Biochemist: The target is an SprT-like domain-containing protein from Nostocales: MEDWQVFCTQWQQRLKLQDWDVNVKIVSLREMGESLSGSVTYNIGKKIADIKLIKPEDYPCDSMRPQDMEETLVHELLHLHFAPLGIENDTPEQLAEEQAINALAKALIQFKRSTTPMENFPEG

The starting binder is a nanobody, numbered sequentially rather than by an antibody scheme: QLQLVESGGGLVQAGGSMRLSCAASRNVYGYYVGWHRQAPGKQRELVAKIIREYIDYADSVKGRFTISRDNTKNTVYLQMNSLKVEDTAVYYCAARARHVMDKYWGQGTQVTVSS

Folding the sequences together gives this model.
């Protein structure tokens, strides 16, 4: 069994989402129900969320980029911070949300994975 | 706030055809819309779903049922062909917005297939 639930709990702490009850599942394309690498559904009042991540064998083999399941997980978690806005489908607001989340998820993953001393600040 | 009204149900002979309609109070192109059914003594089951261009069916109805959407009428259809007695059920239309767990449900329409 994959440890994606543990990774999710750790990322919830980093993202200040500990008040959400989040379940993570690795799914086939059919279970995903769209050509998506990940999805999230939630109930704001109960603060529960289900995240689906596409399993590697169903990820498009002709994609320009390799699958990054951890970045996808962060992307889906970030939607929980935007959830209270109630953004409607197919609006400029939805596009803006997706673009912001894409940029933030990429940046957060890069910072976590950095092994270079450019983040090496003396402890005070 | 989204209202769904099913119509088109009734009595039909086995082997016959019937089309159900689900009229929505607003455009549902970006919604996950599905037809569900509940036969007496059974749990409600998903029969067909549509989101934008993606369509999927329960194995029991593949090749016999077709889901479609007319965005100009805010309506989702279920065309049911080659009907069987076991298709007898109350058929419900359901929709949910992207990301939201809770679904909007219609009142249901009865489909009865007689042999």

Where does it sit?

Structural biologist: Its CDR3 lies along the target's V40–Y42 strand and reaches the helix residues H79 and E98. CDR2 meets target R30, G33, E34 and D90, while CDR1 meets E88 and N89 in a target loop. The structures and binding effects described here, however plausible, are computed rather than measured.

Biochemist: With that design as the template, the first step is R26I. Binder R26 forms a salt bridge with target E88.

Structural biologist: It ranks about the same, so the template stays. Isoleucine finds no lasting contact, suggesting that the bridge contributes little.

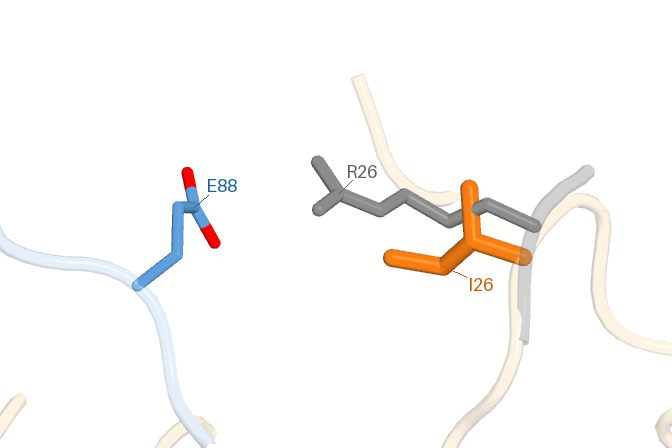
R26I beside target E88, with the old side chain gray, the new one orange and the target blue. Here and below, any dashes link polar atoms that lie close in one sampled model; the description keeps to bonds found in a majority of the models.

Biochemist: What about Y31S? This CDR1 tyrosine only grazes target N89.

Structural biologist: The predicted effect is negative, and the binder cannot be placed reliably. The ring may support the binder's own loop.

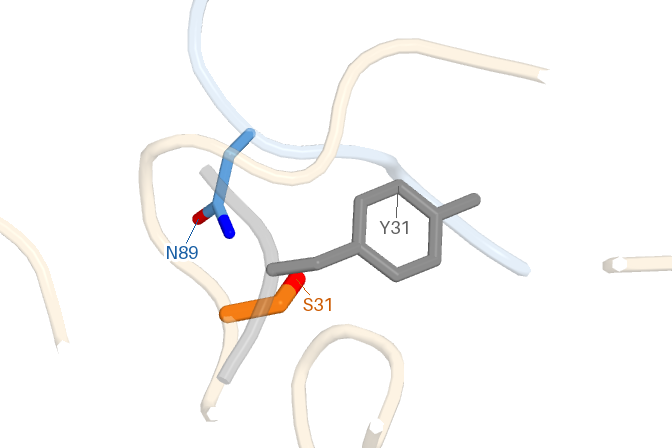
Y31S beside target N89.

Biochemist: And R26E, reversing the charge that pairs with target E88?

Structural biologist: The ranking is essentially unchanged, and R26 stays. Glutamate makes no persistent contact, so this position seems tolerant.

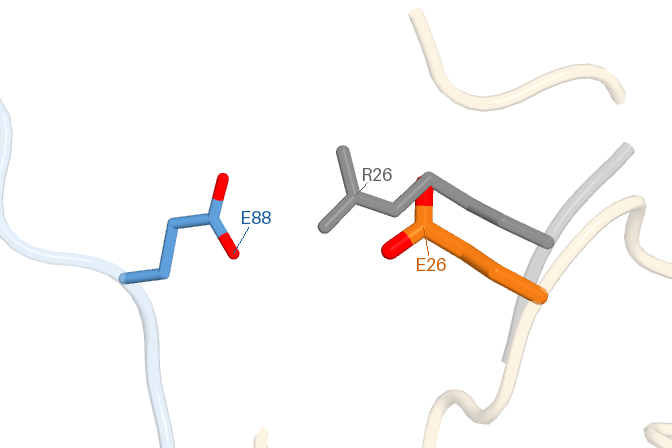
R26E beside target E88.

Biochemist: Next is Y57E/H99Y. Binder Y57 hydrogen-bonds through its backbone to target R30. Binder H99 bonds to the backbones of target V40 and Y42 and rests against Y42 and H79.

Structural biologist: The pair ranks better and becomes the template. E57 keeps the backbone bond. Y99 keeps the one to target Y42, lies against V40, Y42 and H79, and gains a hydrogen bond to E98 while losing that to V40. Tyrosine's longer reach may help, but neither mutation can be credited alone.

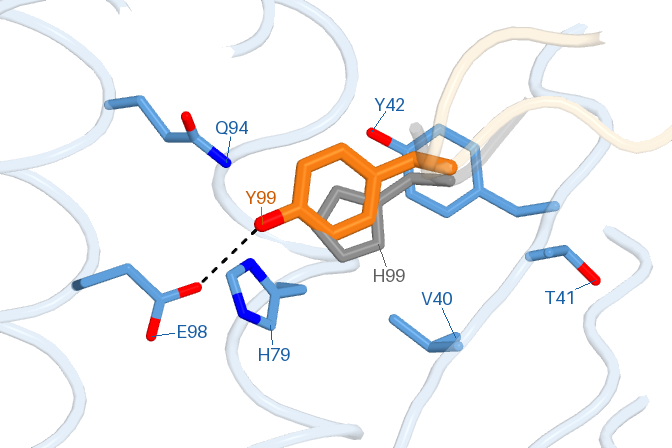
H99Y among target V40, Y42, H79 and E98.

Biochemist: What does Y31F do? In this template Y31 has no stable target contact.

Structural biologist: It is computed to be favorable and is kept. F31 has no stable contact either, though binder Y99 gains a hydrogen bond to target Q94. Taken with serine, this suggests that the ring is useful within the binder and the hydroxyl is dispensable.

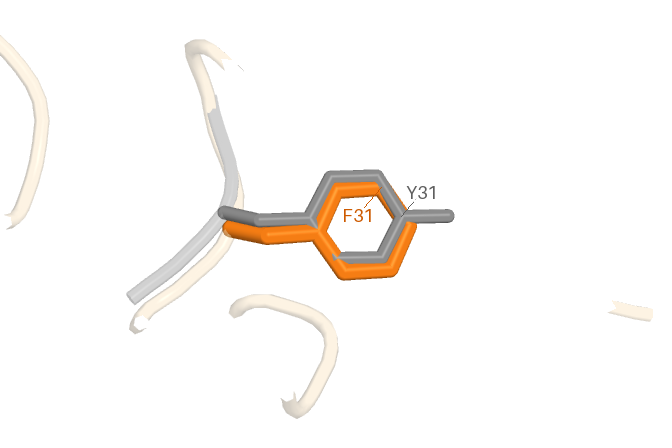
Y31F, with no target residue near enough to draw.

Biochemist: Then R52N, in CDR2. The arginine now forms salt bridges with target E34 and D90 and a hydrogen bond to N89.

Structural biologist: That ranks far worse, leaving no dependable binding geometry. Short, neutral asparagine probably cannot link the two acidic loops.

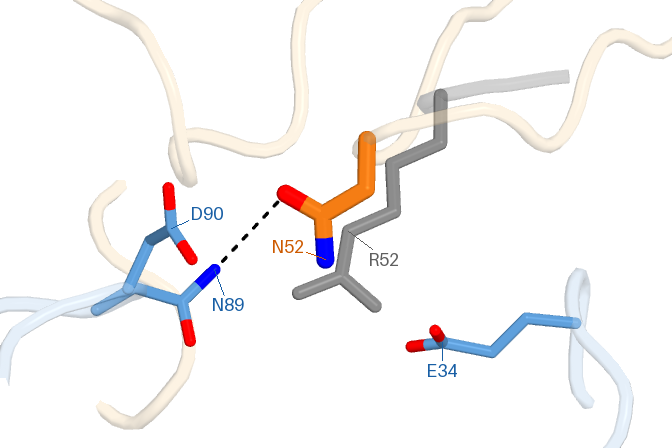
R52N with target E34, N89 and D90.

Biochemist: How about R98E? Binder R98, initially paired with target E98, now leans against target N89.

Structural biologist: It is predicted to weaken binding greatly, and the binder's placement becomes uncertain. Repulsion from this acidic site may contribute.

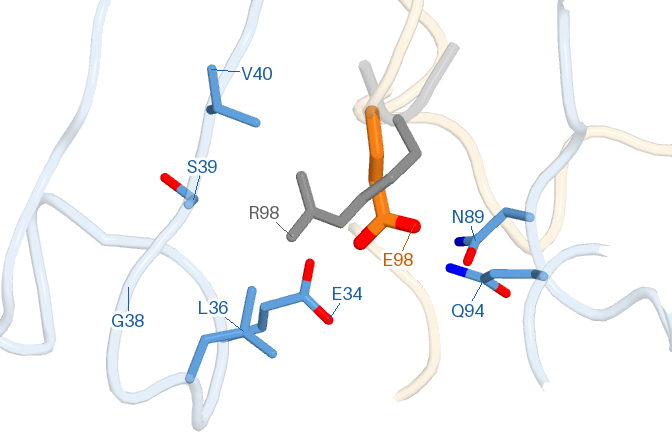
R98E overlaid on the template's pose, near target E34, V40, N89 and Q94.

Biochemist: Take Y99R/M101E. Both binder residues pair with the backbone of target Y42. Y99 also contacts target V40, H79, Q94 and E98, while M101 nestles against Y42, I48, A49 and D50.

Structural biologist: The predicted effect is strongly negative, with no trustworthy complex to inspect. Putting charges into two packed positions could be costly, though their shares cannot be separated.

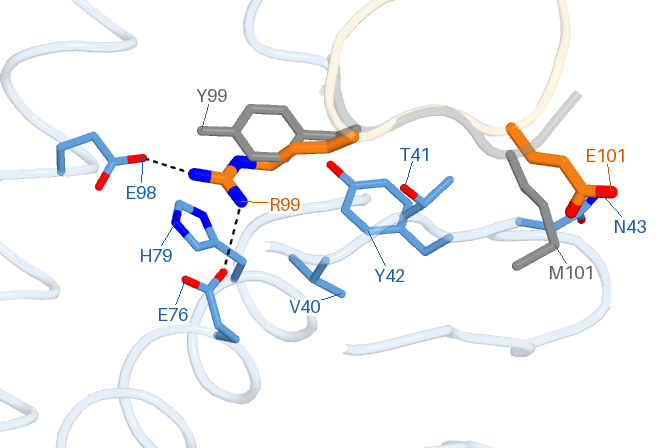
Y99R/M101E among target V40, Y42, H79 and E98.

Biochemist: What of R98T, replacing the arginine against target N89 with a neutral residue?

Structural biologist: It is far inferior by the score, and no clear docking emerges. Repulsion cannot explain this one, so arginine's length or positive charge probably matters.

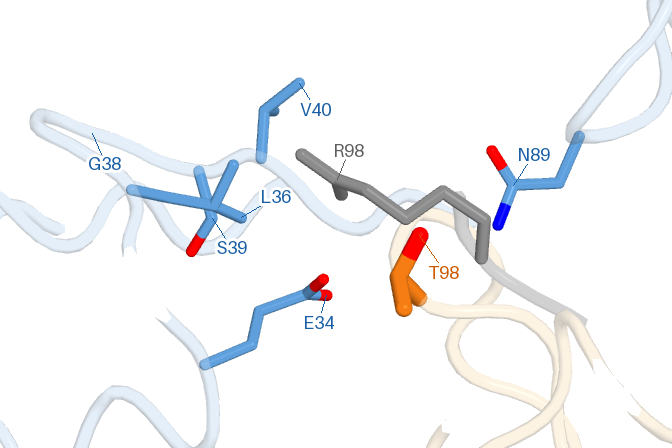
R98T overlaid on the template's pose, near target E34, V40 and N89.

Biochemist: And Y99D? The tyrosine sits against target V40, Y42 and H79 and bonds to Q94 and E98.

Structural biologist: It ranks worse. D99 retains only the packing and backbone bond with target Y42. Binder R52 and R98 lose target N89, although R98 picks up target E34 and T41, and binder Y32 bonds to the backbone of target M32. Those gains apparently cannot replace the ring and its hydroxyl.

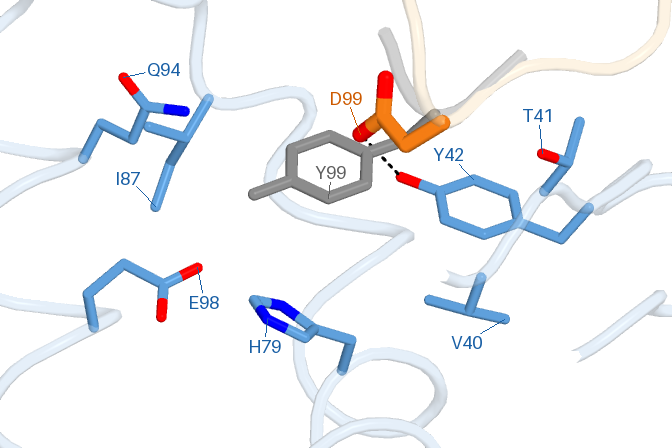
Y99D among target V40, Y42, H79, Q94 and E98.

Biochemist: Next comes Y29P/R98L. Binder Y29 brushes target D90, and binder R98 lies against target N89.

Structural biologist: This is computed to be highly unfavorable, and the binding arrangement is unresolved. Leucine lacks arginine's charge and proline may distort CDR1; either could be responsible.

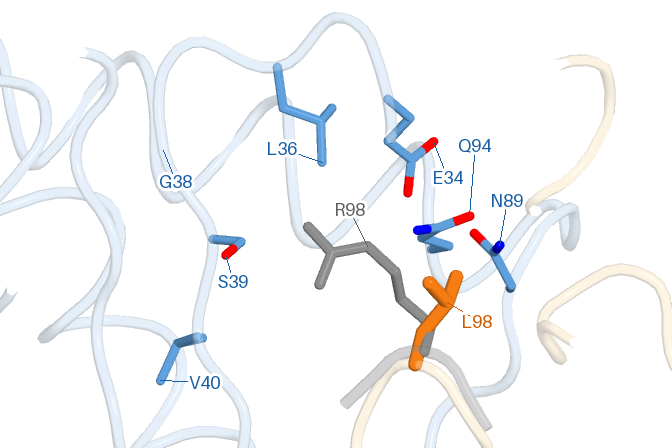
R98L overlaid on the template's pose, near target E34, V40, N89 and Q94.

Biochemist: What happens with E57Y/Y99R? Binder E57 has the backbone bond to target R30, and Y99 spans target V40, Y42, H79, Q94 and E98.

Structural biologist: The pair is predicted to weaken binding. Y57 keeps its bond. R99 preserves the packing and backbone pairing, hydrogen-bonds to target H79 and forms a salt bridge with E98, while binder Y29 settles against target D90. However, the bond to target Q94 goes, and binder R52 loses target E34 and N89. A new salt bridge may not repay losses elsewhere.

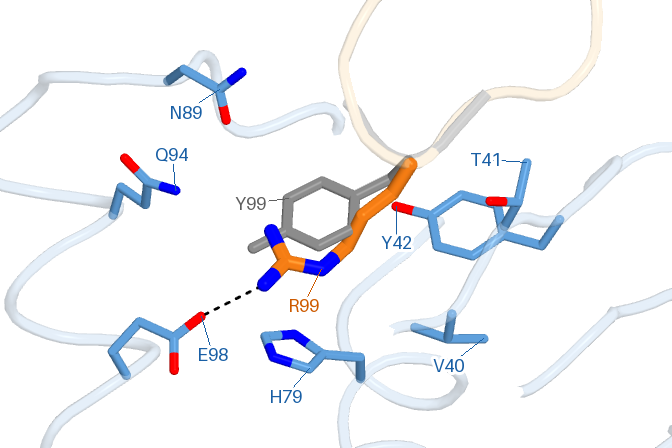
Y99R among target Y42, H79, Q94 and E98.

Biochemist: And R96T? This CDR3 arginine makes only glancing contact with target T41.

Structural biologist: It ranks far worse, with no reliable placement. So light a contact does not explain the result; R96 might help shape CDR3 or complement the site's negative charge.

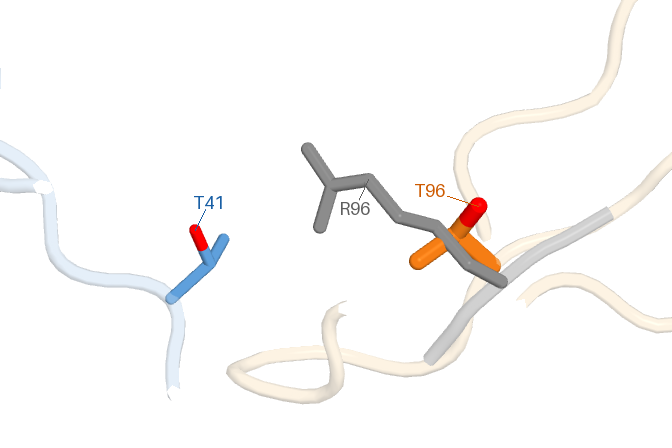
R96T beside target T41.

Biochemist: How does R52Q fare, at the arginine linking target E34, N89 and D90?

Structural biologist: The predicted effect is large and negative, and the complex is poorly defined. Glutamine is longer than asparagine but equally neutral, which points to a need for arginine's charge, perhaps with its full reach.

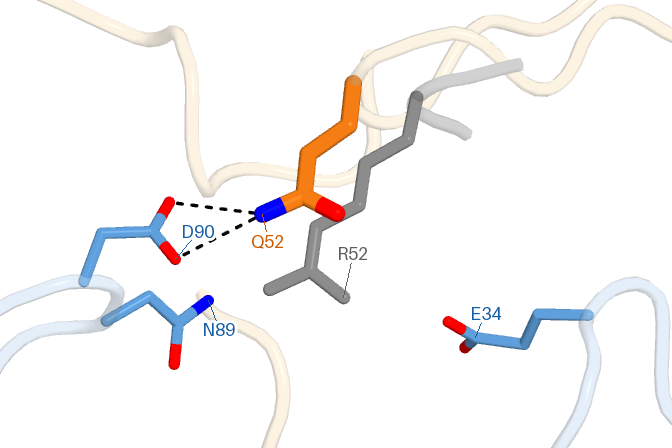
R52Q with target E34, N89 and D90.

Biochemist: Consider R98A/Y99E, changing the arginine against target N89 and the tyrosine against target V40, Y42 and H79.

Structural biologist: By the score it is far inferior, and no convincing pose emerges. Removing a positive charge and adding a negative one probably suits this acidic surface poorly, and both large side chains are lost as well.

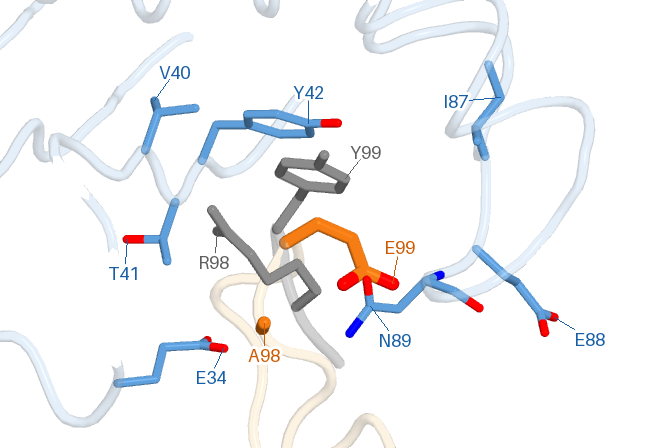
R98A/Y99E overlaid on the template's pose, near target E34, V40, Y42 and N89.

Biochemist: What about V100Q? Binder V100 just skims target T41 and Y42.

Structural biologist: It is predicted to strengthen binding and joins the template. Q100 touches the same residues just as lightly, so the contacts do not explain the gain.

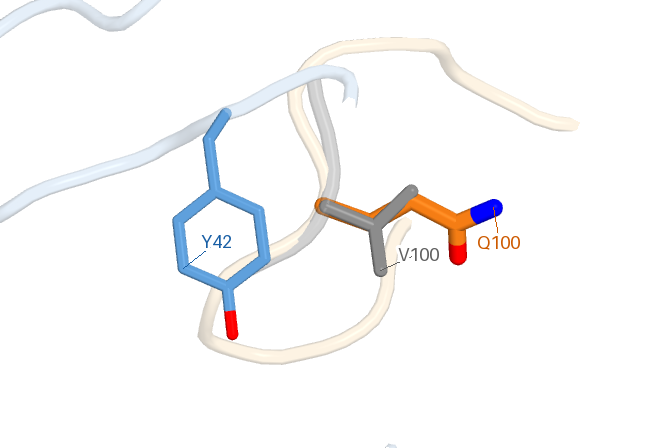
V100Q beside target Y42.

Biochemist: Then Q100S, at that same light contact with target T41 and Y42?

Structural biologist: That ranks far worse. Serine still skims both, but three hydrogen bonds disappear: binder R52 to target N89, binder Y99 to target Q94, and binder D102 to target N43. Glutamine may support the loop's arrangement better than the shorter valine or serine.

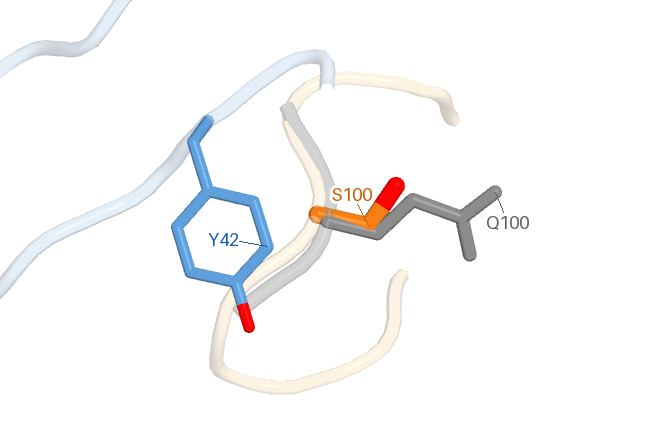
Q100S beside target Y42.

Biochemist: Next is Y32F/Y99N. Binder Y32 rests on target E34 and hydrogen-bonds to it; Y99 has its ring against target V40, Y42 and H79 and bonds to Q94 and E98.

Structural biologist: The combination is computed to be unfavorable. F32 keeps the packing but loses the bond. N99 holds target Y42 and bonds to the V40 backbone, but misses H79, Q94 and E98. Binder R98 shifts from target N89 to E34, and binder R52 also loses N89. Either mutation could account for the decline.

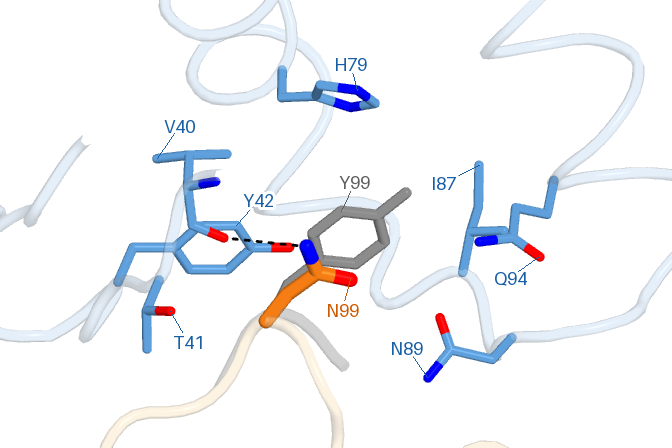
Y99N among target V40, Y42, H79 and Q94.

Biochemist: And A97G? This CDR3 alanine has no consistent target contact.

Structural biologist: The predicted effect is positive, and the mutation is kept. Glycine has no consistent contact either, so the cause is unclear. Its backbone freedom may let CDR3 settle more easily.

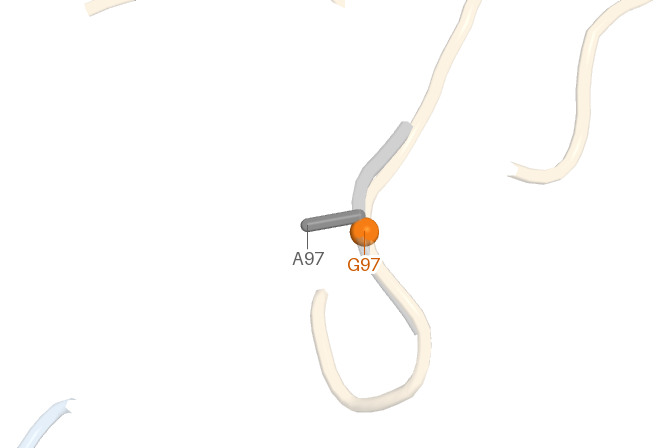
A97G, with no target residue near enough to draw.

Biochemist: Which design comes out best overall?

Structural biologist: The one carrying Y31F/Y57E/A97G/H99Y/V100Q, which ranks far better than the start and has a confidently predicted interface: QLQLVESGGGLVQAGGSMRLSCAASRNVYGFYVGWHRQAPGKQRELVAKIIREYIDEADSVKGRFTISRDNTKNTVYLQMNSLKVEDTAVYYCAARGRYQMDKYWGQGTQVTVSS

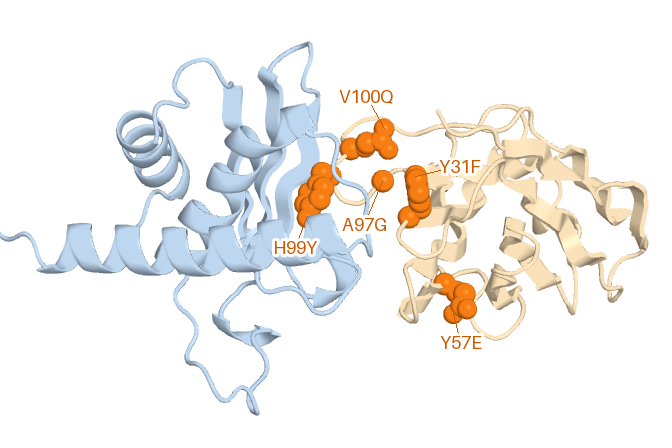
The final complex, with the target pale blue, the binder pale orange and side chains that differ from the start as orange spheres.

Biochemist: So what does this target want from a binder?

Structural biologist: The predictions favor a CDR3 that pairs with the backbone of target Y42 through positions 99 and 101. Tyrosine suits 99, combining packing against target Y42 and H79 with hydrogen bonds to Q94 and E98. Methionine at 101 covers the neighboring strands, though it is never changed alone. They also favor arginine at binder 52, between target E34 and D90, and at binder 96 and 98. Binder Y32, I51 and Y54 surround target E34, and binder D56 and D59 pair with target R30, but their individual contributions are untested.

Where contact is light or absent, the preferred residues are phenylalanine at 31, glycine at 97 and glutamine at 100, possibly for loop shape. Position 26 tolerates both replacements tried. The predictions argue against removing the arginines at 52, 96 or 98, putting acidic residues at 98 or 99, and shrinking 31 or 100 to serine.